# A nanobody on the strands and helices of an archaeal UPF0235 protein

The surface covered by this nanobody consisted of a short strand, the neighboring helices and the loops around them, with nonpolar side chains lying between charged ones. It belonged to the archaeal UPF0235 protein EYN46_00665. All structures and changes in binding described here came from computation, and none was measured.

Target sequence: MGEENPLDGITACLQKSLDDVVIIALEVRPNSSRDAITGINRWRSRLQVSVKAQAQKGAANRAVEKIIAVLLNINQSAVSITQGLTSRQKMLRIDGIGVDMVVERLSSVLKR

Starting nanobody: DVQLVESGGGLVQPGGSLRLSCAASGRTFSDYTMGWFRQAPGKEREFVVAIYPGGGTLDAVSLEGRFTISRDNAKNTVYLQINSLRPEDTAVYYCASFVSSILILDLKEDDFDYWGQGTLVTVSS

The two are predicted to dock like this:
Amino acid sequence: MGEENPLDGITACLQKSLDDVVIIALEVRPNSSRDAITGINRWRSRLQVSVKAQAQKGAANRAVEKIIAVLLNINQSAVSITQGLTSRQKMLRIDGIGVDMVVERLSSVLKR
Amino acid sequence: DVQLVESGGGLVQPGGSLRLSCAASGRTFSDYTMGWFRQAPGKEREFVVAIYPGGGTLDAVSLEGRFTISRDNAKNTVYLQINSLRPEDTAVYYCASFVSSILILDLKEDDFDYWGQGTLVTVSS
């Protein structure tokens, strides 16, 4: 079968760290035209996120945290970037939601 | 080929509450981002709130959290709860929708493909 399963790409971006803690690997493009989740880099296993905010003084990081909080319908305080604070390749921590719910929410956005 | 029909508008007193409904036609309602806009007399239509397919919401900061959106995918219906009504909330309220393969967070009027005819809310002075 030559077709790719979109859920494989999504799950490859995620890891379960602790009970109700999920880590997402991200590829972030600051200074973009829209605030959006745009797809998956399957080669690097990273969720692609664009933000209008520039990469300065944490503005892009806060915008990314807000995007993920809205996606998951959780408080922004439950979402934090923990690695790659000055890099386009980041790791984001999510508290209080299971990996299956994260996969479900991402799949509703990334239907291809 | 989505049809949107708003209902629940009417005359309310300041400080009161009102719940608007928007019935949507279509087999893929759960895939739609749904939103509410409003247009006061003599003003441009402005964004109020939206709800994404996954349940996340976005509201206009200037409305101070007085507007709450919800959806019932089984009934193909979106609701707008308006609390602590003020005379400035007098407007025609419009339901709108679109489908996107990406999650857009800086939503604007031009992002929405389908629109209802509107329902009038009047807050008496």

Residues were numbered sequentially along each chain, without an antibody numbering scheme. Each variant carried one swap and was compared with the reference, the best design up to that point.

## CDR3 along the target strand

In the starting model, the nanobody's CDR3 loop formed backbone hydrogen bonds with target Asp35 and Ile37, while CDR2 lay against the helices.

Predicted binding by the aspartate 106 to serine variant trailed that of the reference. Binder Asp106 had formed salt bridges with target Arg34 and Lys52 and a backbone hydrogen bond to Arg34. The short, neutral serine held no steady contact. The pose also shifted, and binder Leu105 lost its backbone bond to target Asp35, suggesting that the acid helped position the loop.

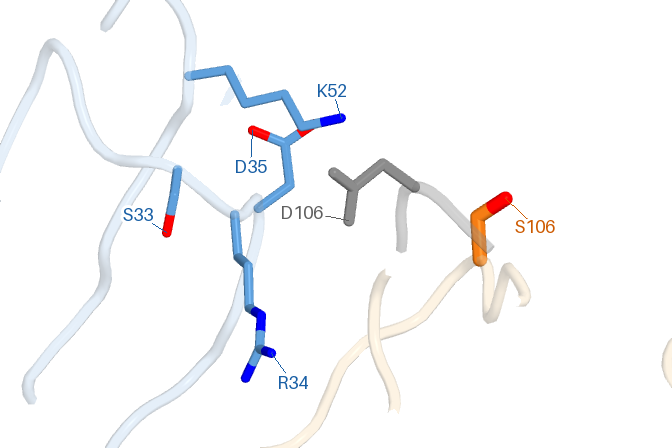
Aspartate 106 to serine near target Arg34, Asp35 and Lys52, with the old side chain in gray, the new one in orange and target residues in blue. Dashes in these pictures mark polar contacts in a single prediction; the text follows the consensus of the predictions, so the two can differ.

With serine 100 changed to proline, modelled binding was preserved. Either residue only grazed target Val109. Binder Ile102 gained a backbone hydrogen bond to that valine and binder Leu105 reached target Lys66, but these additions brought no clear advantage, and the serine stayed.

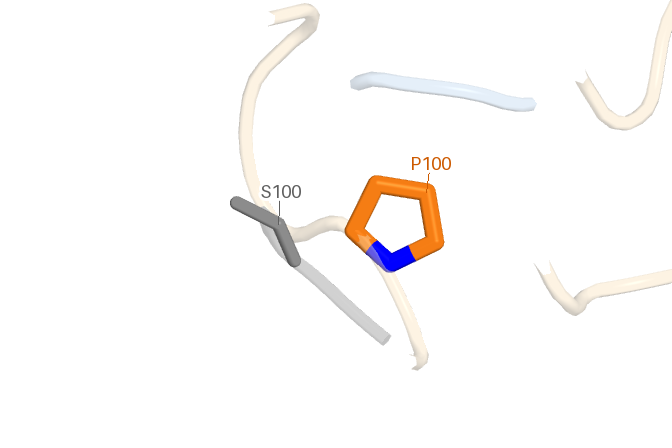
Serine 100 to proline, with no target residue near enough to be drawn.

Under the swap of leucine 103 to phenylalanine, predicted binding was better. The leucine had packed against target Ile37, Leu71 and Val109. The ring kept those partners and the backbone bond to Ile37, and also reached target Ile67 and Val70. A broader nonpolar side chain probably filled this hydrophobic pocket between strand and helices more completely. The variant became the reference.

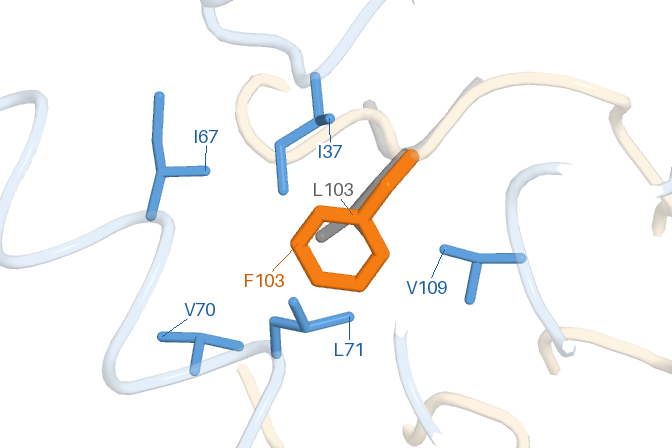
Leucine 103 to phenylalanine among target Ile37, Ile67, Val70, Leu71 and Val109.

Introducing aspartate 106 to tryptophan gave far looser computed binding. In the reference, the aspartate sat snugly against target Arg34, Asp35 and Lys52, pairing with both basic residues. With tryptophan, no reliable pose emerged, so its contacts could not be described. A large, uncharged ring plausibly suited neither the space nor the charge of this site.

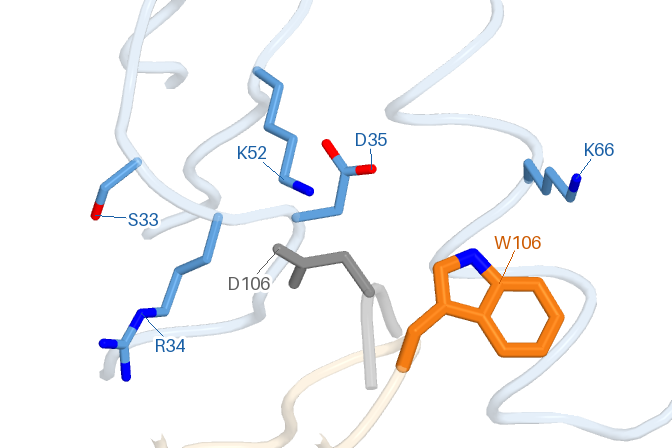
Aspartate 106 to tryptophan beside target Arg34, Asp35, Lys52 and Lys66.

Predicted binding by the phenylalanine 103 to tryptophan variant fell short of the reference. The indole touched the same pocket residues, but the nanobody shifted. Binder Tyr52 moved from target Val70 to Val109, and the CDR2 backbone exchanged its hydrogen bond to target Arg105 for bonds to Ser108. The pocket seemed to accept the larger ring only by displacing the rest of the interface.

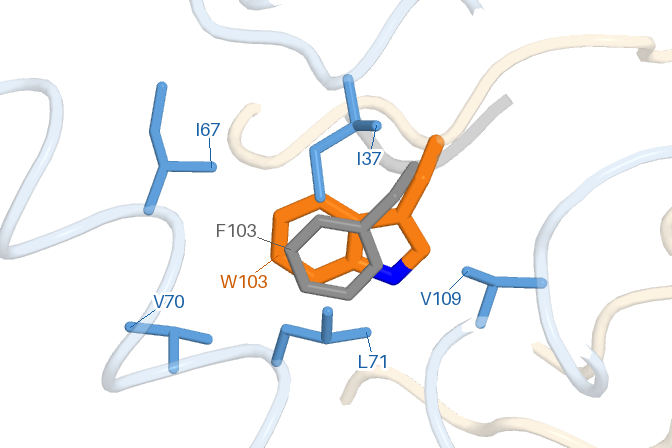
Phenylalanine 103 to tryptophan among target Ile37, Ile67, Val70, Leu71 and Val109.

## Near the target's C-terminus

When aspartate 31 in CDR1 was changed to asparagine, computed binding was essentially maintained. The aspartate had formed a salt bridge with target Lys111 in the starting design, but had no steady contact in this reference, and neither did the asparagine. Its charge apparently mattered little, and the swap was not kept.

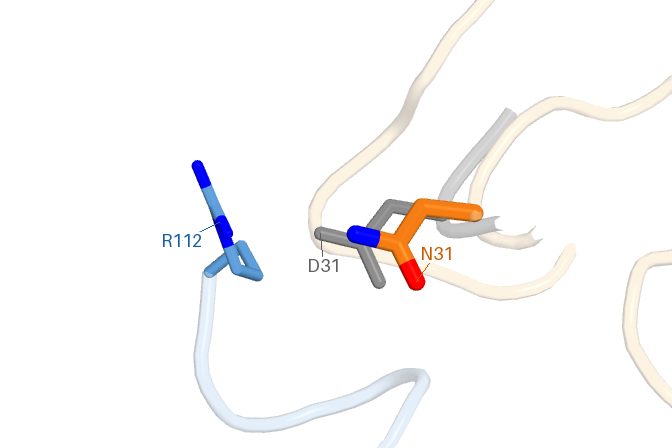
Aspartate 31 to asparagine near target Arg112.

Under serine 101 to arginine, binding was predicted to improve. The serine had rested against target Arg112 and hydrogen-bonded to its backbone, whereas the arginine only brushed the stretch from Val109 to Arg112. Elsewhere, binder Pro53 gained a backbone hydrogen bond to target Ser108, and binder Leu58 met target Val70. The arginine's own contacts did not explain the gain, which may have been indirect. This variant became the reference.

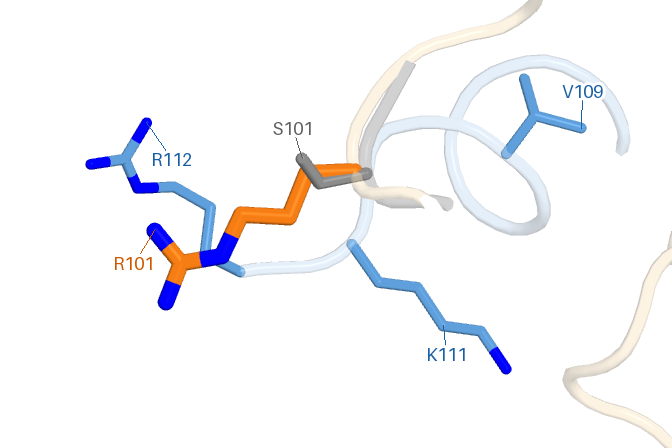
Serine 101 to arginine near target Val109, Lys111 and Arg112.

## The strand and its adjoining pocket

Introducing aspartate 106 to serine on this new background led to looser predicted binding. This time the serine kept the backbone hydrogen bond to target Arg34 and still bonded to the backbone of target Asp35, but the salt bridges to Arg34 and Lys52 were gone. Hydrogen bonding alone apparently could not replace the negative charge.

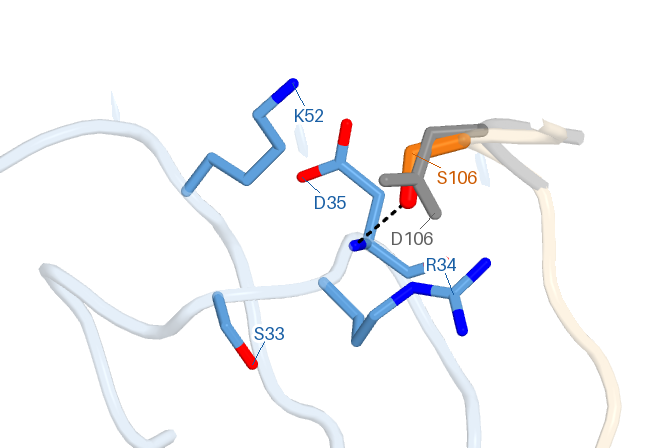
Aspartate 106 to serine in the Arg101 background, near target Arg34, Asp35 and Lys52.

Modelled binding by the isoleucine 102 to tryptophan variant resembled that of the reference. Both side chains lay against target Thr38, so the extra bulk was tolerated but found no new partner. Outlying contacts from binder Asp31, Pro53 and Leu58 disappeared without evident cost, a reason for caution in blaming their loss in other variants. The isoleucine was retained.

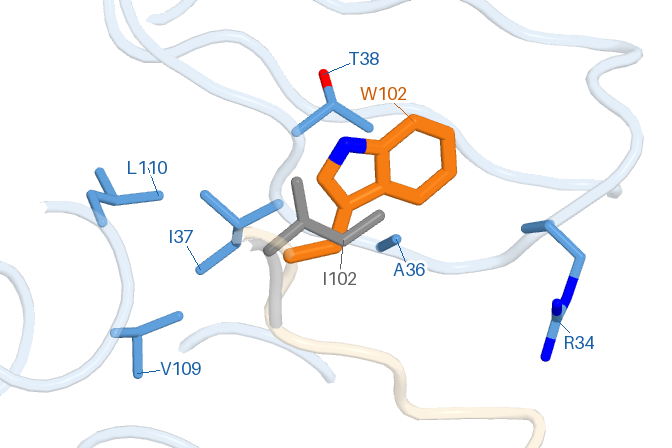
Isoleucine 102 to tryptophan near target Ala36, Ile37, Thr38 and Val109.

With aspartate 106 changed to histidine, predicted binding was greatly diminished. The histidine kept the backbone bond to target Arg34 and hydrogen-bonded to target Asp35, but lost the aspartate's salt bridges and close packing. Since it fared worse than serine had, the ring's bulk probably added to the cost of the missing charge.

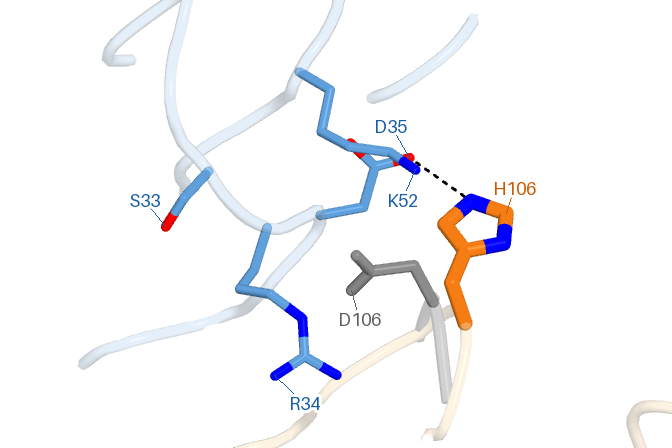
Aspartate 106 to histidine near target Arg34, Asp35 and Lys52.

Under phenylalanine 103 to tyrosine, computed binding was far worse. The ring kept most of its pocket contacts and the backbone bond to target Ile37, but lost target Val70, while the new hydroxyl bonded to the backbone of target Leu71. That bond probably did not repay the cost of stripping water from a polar group and fitting it into a nonpolar pocket.

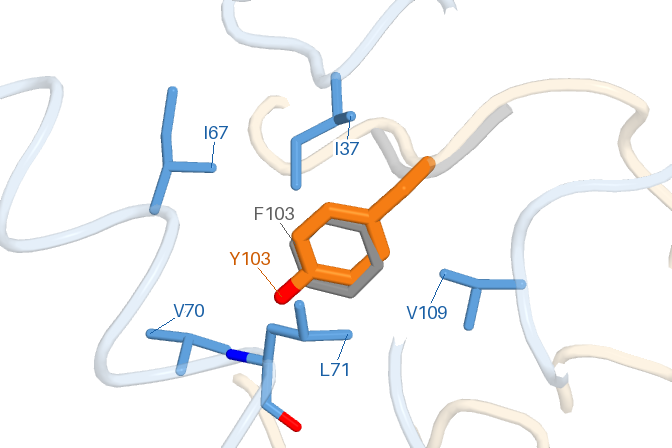
Phenylalanine 103 to tyrosine among target Ile37, Ile67, Val70, Leu71 and Val109.

## CDR2 and the base of CDR3

Introducing proline 53 to glycine loosened predicted binding. The proline had leaned on target Ser108 and made a backbone hydrogen bond to it, while glycine kept no steady contact. Exchanging the most constrained residue for the most flexible may also have left CDR2 less well shaped for the helix.

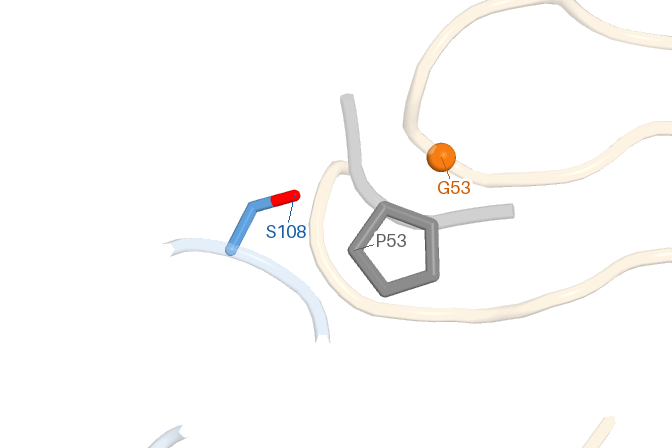
Proline 53 to glycine beside target Ser108.

Predicted binding by the phenylalanine 98 to lysine variant surpassed that of the reference, and it became the new reference. Neither residue, at the base of CDR3, touched the target steadily. Binder Ile104 gained packing against target Arg34, while binder Asp31 lost its salt bridge to target Lys111 and binder Pro53 lost its hydrogen bond to target Ser108. These contacts offered no clear explanation, though a change in how the loop was supported was possible.

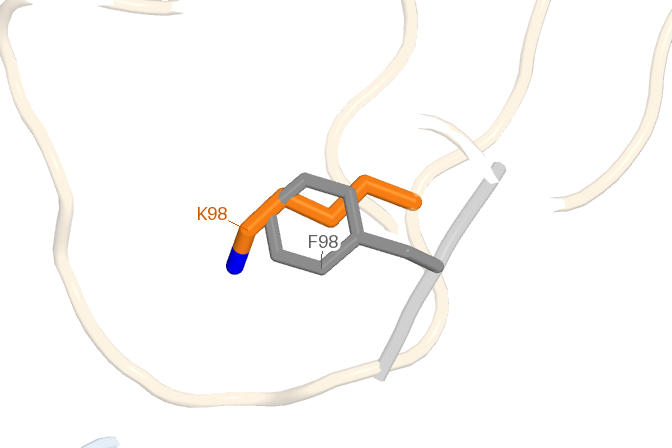
Phenylalanine 98 to lysine, with no target residue within drawing range.

When glycine 56 became glutamate, modelled binding dropped sharply. The glycine had lain lightly against target Val70 and Asn73. The glutamate formed a salt bridge with target Arg105 and a hydrogen bond to target Ser108, but binder Tyr52 came off target Val70. The attractive new pairings may have been outweighed by disturbance of a turn that relied on glycine's small size and backbone freedom.

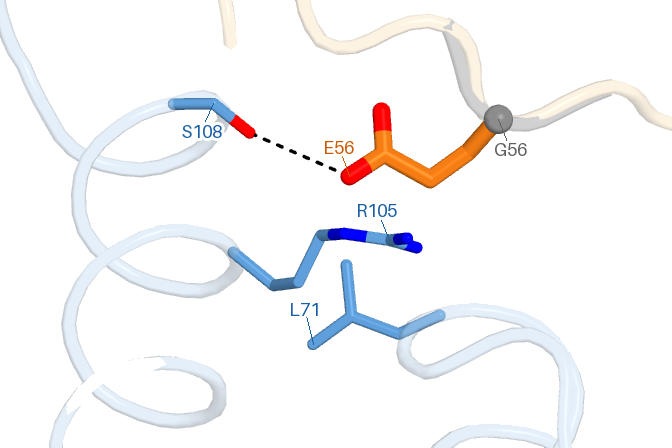
Glycine 56 to glutamate near target Leu71, Arg105 and Ser108, with the old binder laid onto the new pose.

## The loops flanking the interface

Under aspartate 106 to tyrosine, predicted binding was much worse. The aspartate's salt bridges and hydrogen bonds vanished, and the tyrosine merely skimmed target Asp35 and Lys66. Binder Tyr52 also lost its hold on target Val70. As with tryptophan and histidine, a ring seemed a poor substitute for a compact acid between target Arg34 and Lys52.

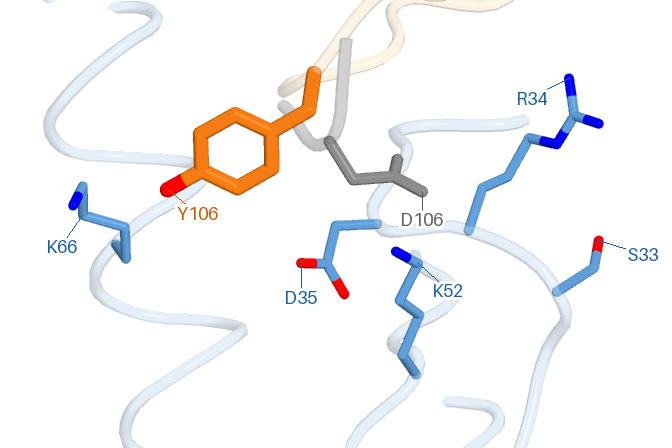
Aspartate 106 to tyrosine near target Arg34, Asp35, Lys52 and Lys66.

Introducing glycine 55 to alanine gave much looser computed binding. Both residues made only glancing contact with target Asn73, and no other contact changed, so the contacts did not account for the loss. Glycine can adopt backbone angles that are unfavorable for alanine, and this CDR2 turn may have needed them.

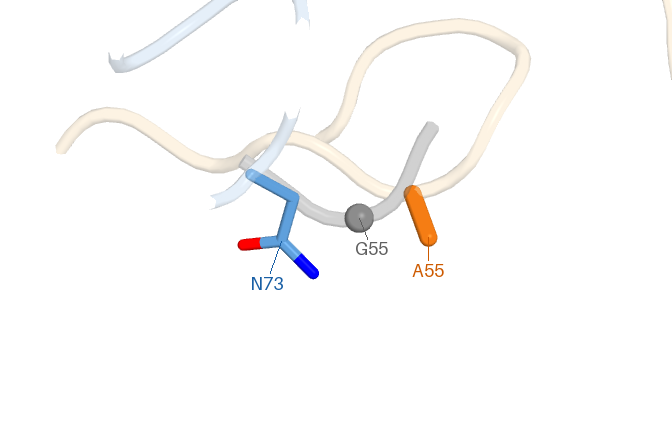
Glycine 55 to alanine beside target Asn73.

Predicted binding by the leucine 107 to phenylalanine variant lagged far behind that of the reference. Neither side chain did more than brush target Arg34, but the neighboring binder Lys108 lost its packing against that arginine. This small change hardly explained so large a loss. The ring may have disturbed the part of CDR3 that presented Asp106.

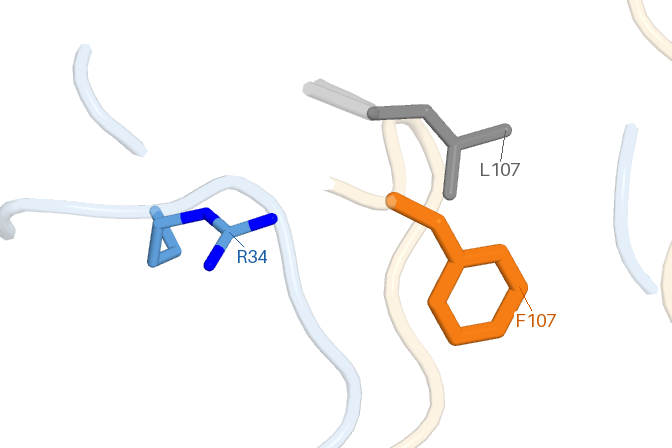
Leucine 107 to phenylalanine beside target Arg34.

## The complex and the preferences of the target

The best design carried leucine 103 to phenylalanine, serine 101 to arginine and phenylalanine 98 to lysine. It was predicted to bind far better than the starting nanobody, with a confidently modelled interface.

Final nanobody: DVQLVESGGGLVQPGGSLRLSCAASGRTFSDYTMGWFRQAPGKEREFVVAIYPGGGTLDAVSLEGRFTISRDNAKNTVYLQINSLRPEDTAVYYCASKVSRIFILDLKEDDFDYWGQGTLVTVSS

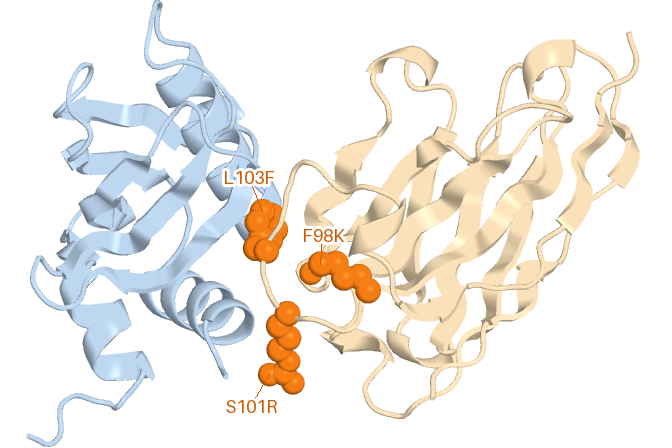
The whole final complex, with the target in pale blue, the binder in pale orange and the side chains that differ from the start as orange spheres.

The predictions favored a CDR3 laid along the target strand, with backbone hydrogen bonds from binder positions 103 and 105 to target Ile37 and Asp35. Position 103 did best with phenylalanine, a purely nonpolar ring spanning target Ile37, Ile67, Val70, Leu71 and Val109. Binder Leu105 and Tyr52 extended that hydrophobic cover over Val70. Position 106 called for a compact acid, aspartate, between target Arg34 and Lys52, with binder Asp111 also pairing with Arg34.

Around this core, the models preferred Arg101 and Lys98 in the binder, for reasons that remained uncertain, and the original Pro53, Gly55, Gly56 and Leu107. Binder positions 31, 100 and 102 tolerated the swaps tried. The changes to avoid, by these predictions, were loss of the charge at 106, especially to a ring; a larger or hydroxyl-bearing ring at 103; phenylalanine at 107; glycine at 53; and added side chains at 55 or 56, even one that offered a salt bridge.